Student: The target is a translation initiation factor from Gammaproteobacteria, possibly just one domain of it: MSSKKISLSDWQQQSSTLVYSTDSGTVTPDKTEKPAGTAFSDGFLRLKRETKGRNGKAVITIAGIAEPHDKLTDIAALLKKKCGCGGSVKDGVIEIQGDQRDTVSAELTKLGYKIKWAGG

The starting design is a 78-residue minibinder: SKAARLAVVREVAAEVLRRTGRAEEFQNSLEFDVENDDPNLDRDMILAMARKRLGDLLSPEQIAELAREAWTRLAAAQ

Backbone model:
């Protein structure tokens, strides 16, 4: 028996997408489970302090965490609480308002990540 | 709406400024999260922001009250 009857496509599977049977732990086909970030080949996160916008406000961006968006949001929440500042997750990158480099680095290191600073 | 929530932030910041003389960092933190529709913005997050930014100017009770009031108004300003 083959499940490849494309003439019908079995529209019932489209919202659930393709459920590959060998997923460890039977991962639900929820769109939110895909990694939003991409790990770098050396396993180091890339942290960058940027000056955002016309006002020169500092932001720290954190790239390289290969986790789903919800997980990135949880990490961002931890960092924001330690820094007492704003922050968001956009396109798989965590943004933390302000320039508290040491606090952000320390918390990410406590979580087990390796850190590289870029651009200053 | 975002505009209504940003207006609440400005009102709260103006009150903080009048009471303490310093509100910029606290206001910036709230504005950042409102502008980005951050799902982590809740009463506990505002409490953390207020403790960090205003903890030398306000008592712990005043910090808790500020966070509660700010969150209540933000949540109502959909």
């Amino acid at each position: 028996m083959s499940s490849k009857k494309i003439s019908l496509s079995d529209w019932q599977q489209q919202s659930s997408t393709l459920v590959y049977s060998t997923d460890s732990g039977t991962v639900t086909p929820d769109k939110t489970e895909k990694p939003a970030g991409t790990a770098f080949s050396d396993g180091f996160l890339r942290l960058k302090r940027e000056t955002k916008g016309r006002n020169g406000k500092a932001v720290i961006t954190i790239a390289g965490i290969a986790e789903p968006h919800d997980k990135l949001t949880d990490i961002a929440a931890l960092l924001k609480k330690k820094c007492g500042c704003g922050g968001s997750v956009k396109d798989g990158v965590i943004e933390i308002q302000g320039d508290q480099r040491d606090t952000v680095s320390a918390e990410l290191t406590k979580l087990g990540y390796k850190i590289k600073w870029a651009g200053g | 709406s975002k505009a209504a929530r940003l207006a609440v932030v400005r009102e709260v910041a103006a009150e903080v400024l009048r009471r303490t003389g310093r509100a910029e960092e606290f206001q910036n933190s709230l504005e950042f999260d409102v502008e980005n529709d951050d799902p982590n913005l809740d009463r506990d997050m505002i409490l953390a922001m207020a403790r960090k930014r205003l903890g030398d100017l306000l008592s712990p009770e005043q910090i808790a009250e500020l966070a509660r009031e700010a969150w209540t108004r933000l949540a109502a300003a959909q």

Where do they meet?

Tutor: Binder helices 2 and 3 and the loop between them cover the target's helix around K80, its G84–C85–G86 loop, and strand residues including G87, S88 and Q97. All structures and outcomes here are model predictions, untested by experiment.

Student: Each trial edits the binder, starting from the running best. What is your best estimate for D33A: does it strengthen, weaken or preserve binding?

Tutor: It weakens it greatly, by this estimate. D33, in helix 2, forms a salt bridge with target K80 and a hydrogen bond to the target's G87 backbone. Alanine can make neither, which probably explains why no reliable pose emerges.

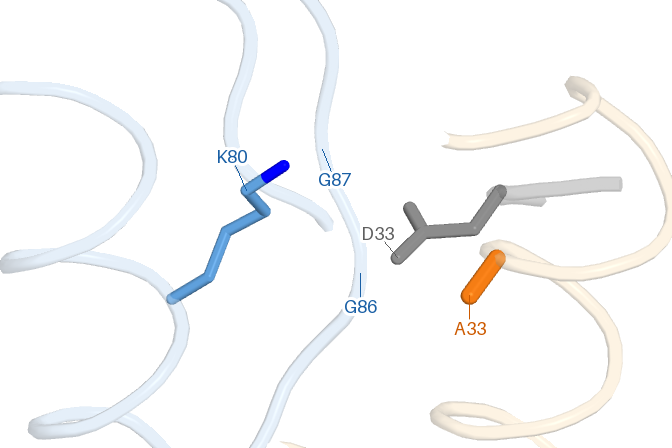
D33A near target K80, G86 and G87, with the old side chain gray, the new one orange and target residues blue. The close-ups each come from a single predicted structure, whose polar contacts are dashed; only those that persist from model to model count as bonds in the text.

Student: Classify the effect of N28Y with K52L on binding.

Tutor: Sharply decreased, in the prediction. N28 in helix 2 rests against target K57, and binder K52 in helix 3 against target G84. With a bulky ring and a branched hydrocarbon in their places, the binding position becomes uncertain. Either edit could be responsible.

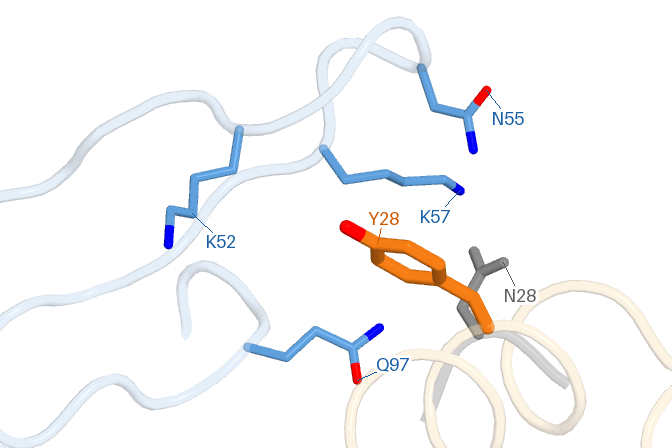
N28Y beside target N55, K57 and Q97.

Student: Summarise the binding consequence of K52S.

Tutor: Reduced binding is predicted, with no dependable pose. Serine may be too short to reach target G84 as the long lysine does.

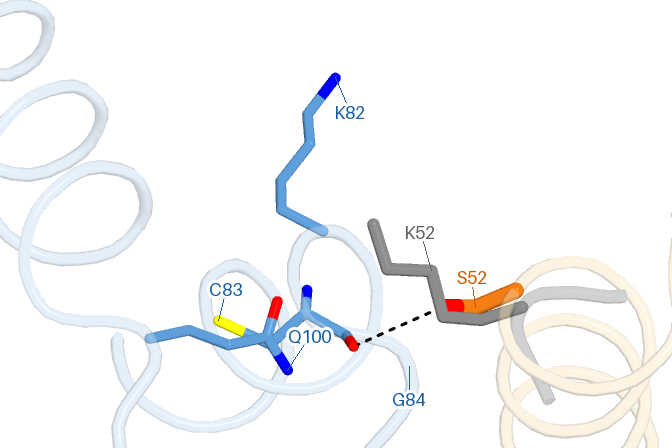
K52S beside target C83, G84 and Q100.

Student: Is F32L a gain-of-affinity edit?

Tutor: No, predicted affinity falls steeply. F32, in helix 2, lies over target G86, G87 and Q97. Glycines leave backbone exposed, which suits a flat ring. Leucine probably covers it poorly, and the complex no longer settles into a clear arrangement.

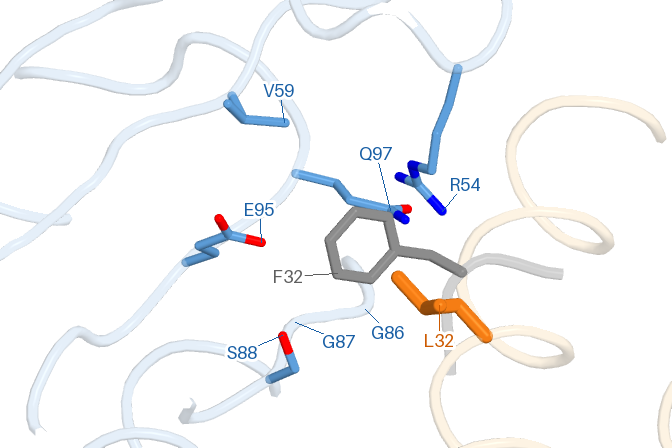
F32L facing target G86, G87 and Q97.

Student: Would you estimate that L17E with F32W strengthens, weakens or preserves binding?

Tutor: It strengthens it greatly, by this estimate, and both edits enter the running best. W32 keeps the phenylalanine's contacts and extends to target V59. Position 17, in helix 1, has no lasting target contact before or after. The broader ring is the likelier cause, but the edits are not separated.

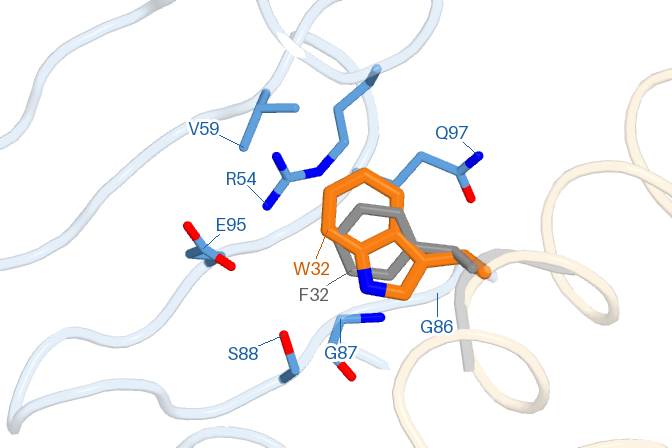
F32W facing target V59, G86, G87 and Q97.

Student: How would you classify binding after E24Q with A48G?

Tutor: Much decreased, as modelled, without a convincing pose. E24 in helix 2 only grazes target K57, while A48 in helix 3 sits against target K81. The pair removes a negative charge and a packing methyl group, and glycine may loosen the helix. Their shares are unknown.

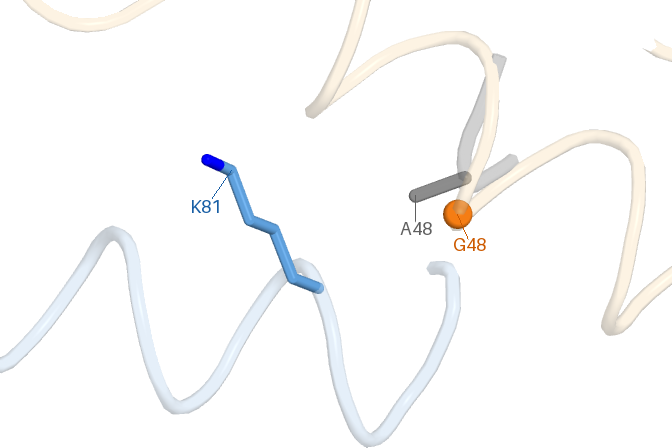
A48G beside target K81.

Student: Sum up what P39Q does to binding.

Tutor: Greatly reduced binding is expected. P39, in the loop, just brushes target T73, and glutamine makes no consistent contact. So small a change in contacts does not explain the result. Perhaps proline's rigidity holds neighbouring D38 and N40 in place.

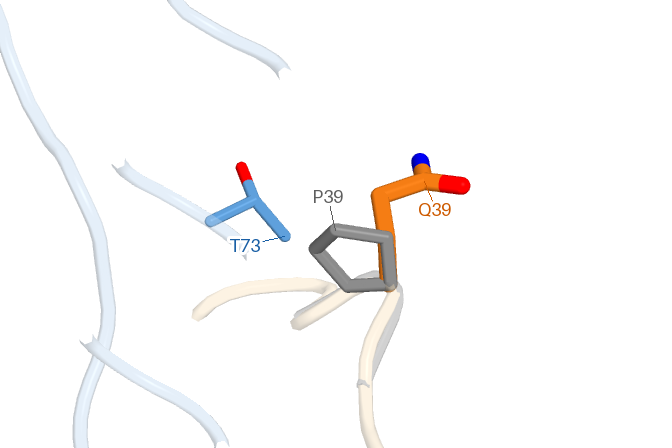
P39Q near target T73.

Student: Does N40D gain affinity?

Tutor: No, computed affinity drops heavily, and the pose is unresolved. N40, also in the loop, hydrogen-bonds to the target's T73 backbone and leans on target A77. Aspartate has a similar shape but lacks the amide's hydrogen-bond donor, which that backbone probably needs.

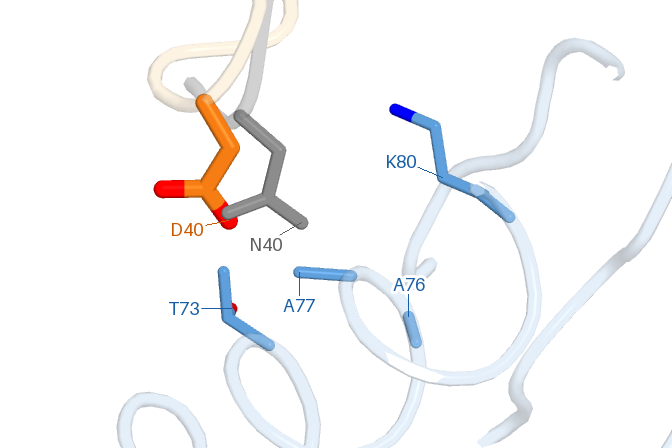
N40D beside target T73, A76 and A77.

Student: What is your estimate for N40H: stronger, weaker or preserved binding?

Tutor: Weaker, by this estimate. H40 touches target T73 and A77 but trades the backbone hydrogen bond for one to target D74. Binder E25 also gains a salt bridge with target K57. The new bonds apparently do not make up for the original.

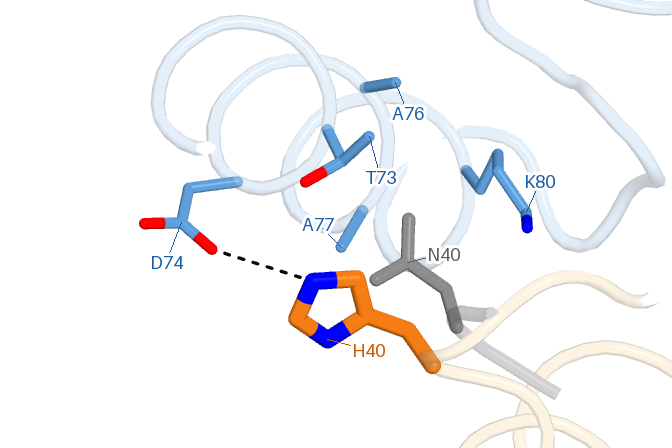
N40H beside target T73, D74 and A77.

Student: Classify binding with M45Y and R53N together.

Tutor: Strongly decreased, the prediction says. In helix 3, M45 nestles against target A77, K80 and K81, and R53 hydrogen-bonds to the target's G84 backbone. Tyrosine is bulkier and asparagine shorter than what they replace. No trustworthy pose remains, and this pair cannot show which matters.

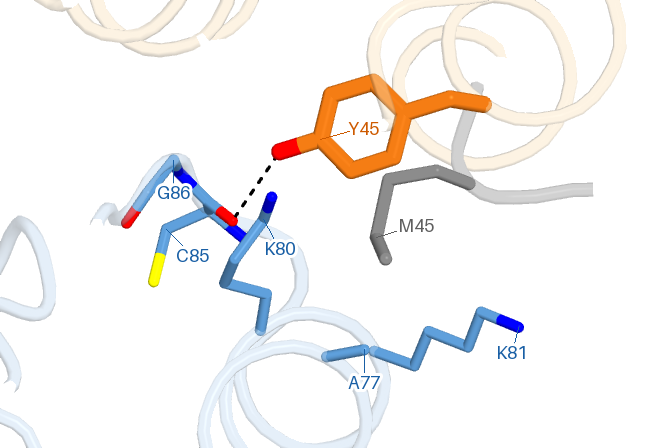
M45Y near target A77, K80 and K81.

Student: Summarise the consequence of M45H.

Tutor: Much reduced binding is predicted, with the placement in doubt. Flexible, nonpolar methionine can mould itself to target A77 and the hydrocarbon stems of target K80 and K81. A rigid, polar ring probably cannot.

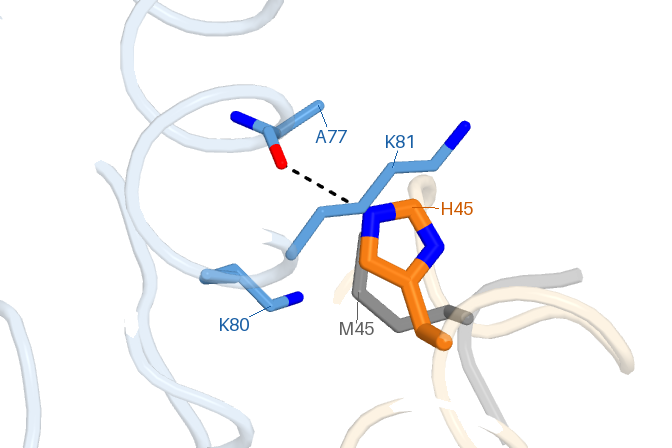
M45H near target A77, K80 and K81.

Student: Is D33Q with N40V a gain in affinity?

Tutor: No, modelled affinity is far lower, and no firm pose appears. Glutamine lacks the charge for the salt bridge to target K80, and valine's side chain cannot hydrogen-bond to the target's T73 backbone. Either loss could contribute.

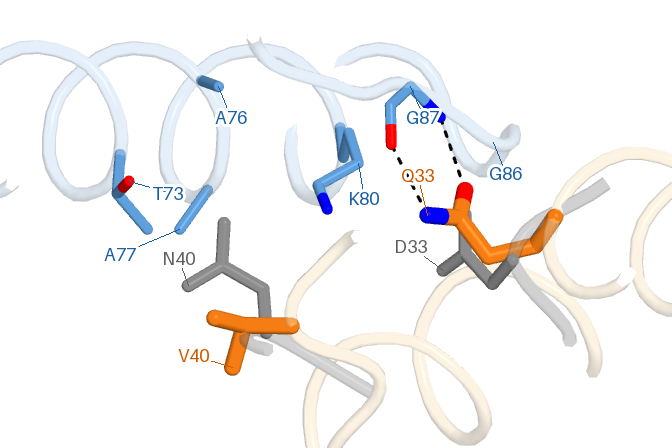
D33Q and N40V near target T73, A77, K80 and G87.

Student: By your estimate, does R53Q strengthen, weaken or preserve binding?

Tutor: It strengthens it, by this estimate, and joins the running best. Glutamine keeps arginine's hydrogen bond to the target's G84 backbone, so that contact does not explain the gain. Shedding a positive charge near a lysine-rich surface may help.

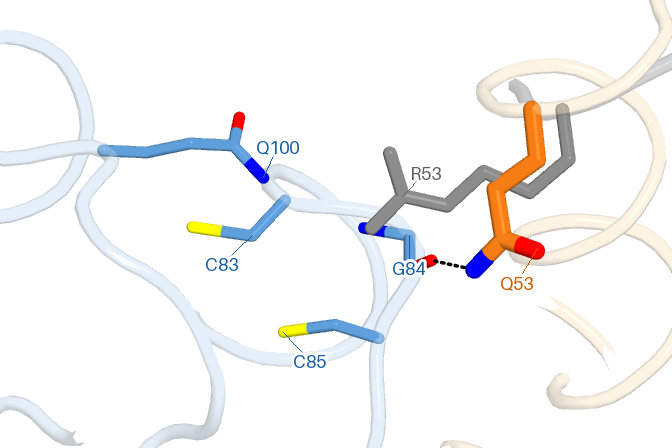
R53Q beside target C83, G84 and C85.

Student: How do you classify M45Y alone?

Tutor: Predicted binding is greatly decreased, again without a settled pose. This edit therefore does harm even without R53N. Like histidine, tyrosine seems too rigid for methionine's seat against target A77, K80 and K81.

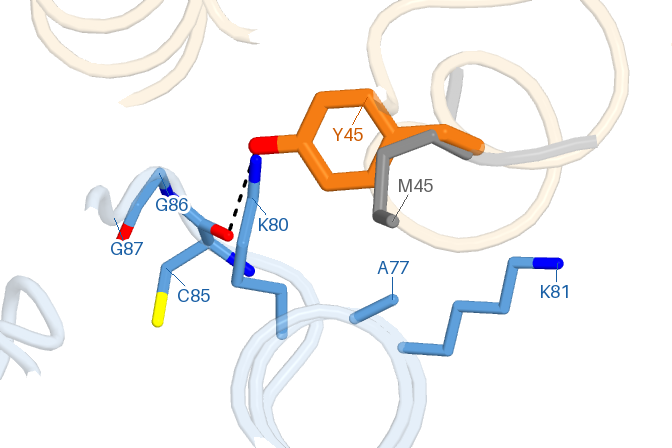
M45Y near target A77, K80, K81 and G86.

Student: Give me the binding consequence of S29Y.

Tutor: Greatly reduced binding, as computed. S29, in helix 2, touches target C85 and hydrogen-bonds to target Q97. Tyrosine lies against target C85, G86 and Q97 but loses that bond. The backbone of binder N28 also loses its bond to Q97, although binder E25 gains a salt bridge with target K57. The large ring probably shifts the helix.

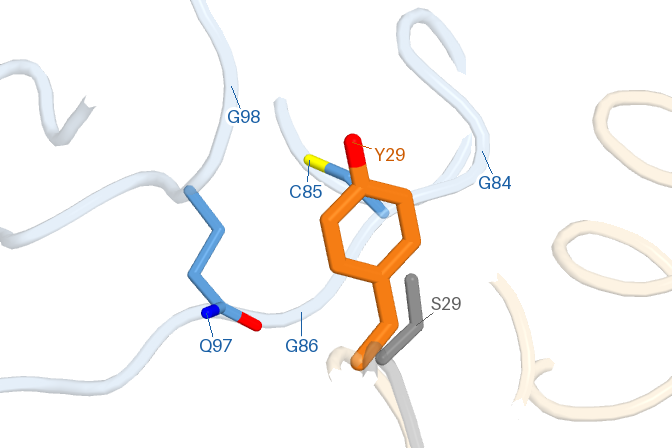
S29Y beside target C85, G86 and Q97.

Student: Is D38S a gain-of-affinity edit?

Tutor: No, predicted affinity falls. D38, in the loop, forms a second salt bridge with target K80. Serine instead hydrogen-bonds to that lysine and the target's G87 backbone, and binder N40 now touches and hydrogen-bonds to K80 too. These neutral bonds seem a poor exchange for the charge pair.

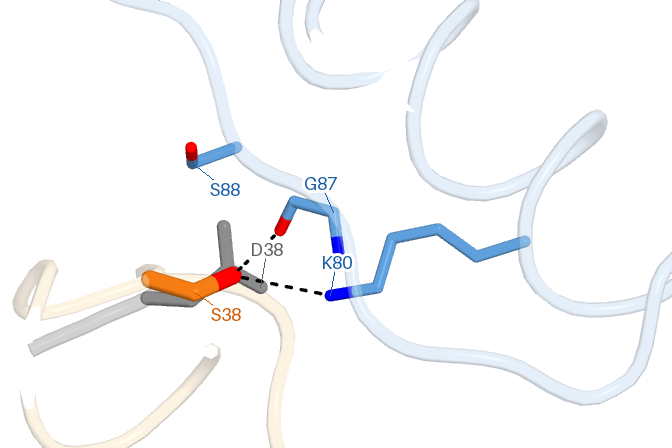
D38S beside target K80, G87 and S88.

Student: Your best estimate for W32L with K52Y: does binding strengthen, weaken or hold?

Tutor: It weakens greatly, by this estimate, leaving no credible pose. In the running best, W32 spans target V59, G86, G87, E95 and Q97 and hydrogen-bonds to target S88. Leucine has neither that breadth nor a donor. The earlier F32L result casts suspicion on it, but tyrosine may also fit poorly at binder K52's contact with target G84.

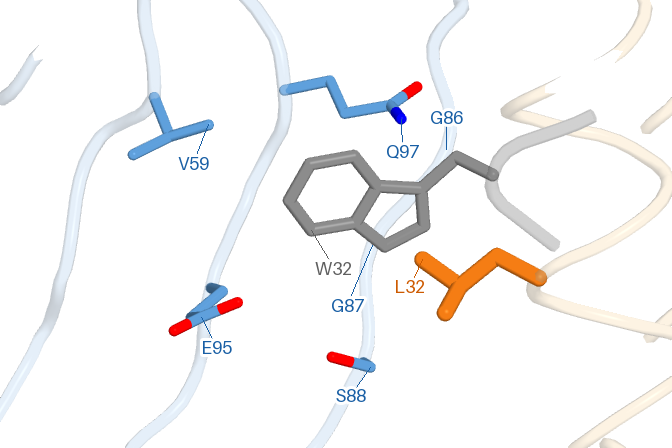
W32L facing target V59, G87, S88, E95 and Q97.

Student: Classify the effect of W32L with Q53V.

Tutor: A large predicted decrease, with no well-defined pose. The tryptophan ring is gone, and valine cannot supply glutamine's hydrogen bond to the target's G84 backbone. Valine's own cost is not isolated.

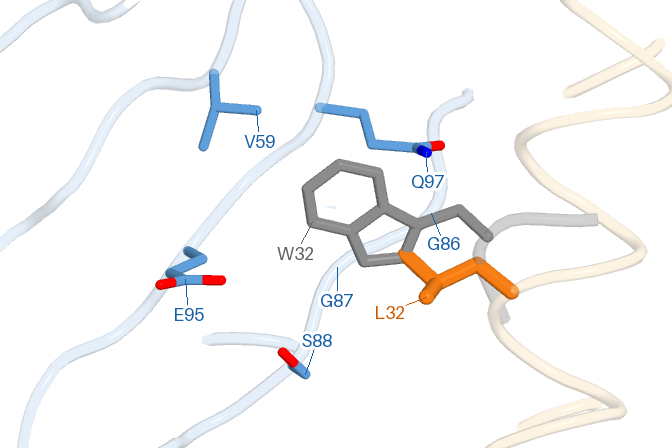
W32L facing target V59, G86, G87 and Q97.

Student: Which design is best overall?

Tutor: The one carrying L17E, F32W and R53Q: SKAARLAVVREVAAEVERRTGRAEEFQNSLEWDVENDDPNLDRDMILAMARKQLGDLLSPEQIAELAREAWTRLAAAQ

It is predicted to bind far better than the start, with a confidently modelled interface.

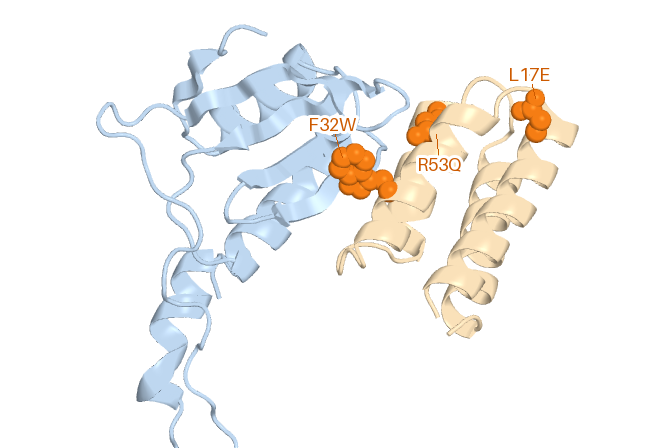
The whole final complex, target pale blue and binder pale orange, with side chains that differ from the start as orange spheres.

Student: What does this target want from a binder?

Tutor: The predictions favor a broad aromatic at binder position 32, over the target's G86 and G87, with tryptophan in the best design. They favor aspartates at 33 and 38 to pair with target K80, and flexible methionine at 45 against the target helix. Small serine at 29 and asparagine at 40 supply hydrogen bonds to target Q97 and the T73 backbone. Near target G84, lysine at 52 and neutral glutamine at 53 do best, and proline is worth keeping at 39.

They argue against leucine at 32, rings at 29, 40 or 45, aspartate at 40, serine at 52, and removing either charge that holds target K80. Extra contacts are not expected to be enough when they displace a salt bridge or a well-placed hydrogen bond.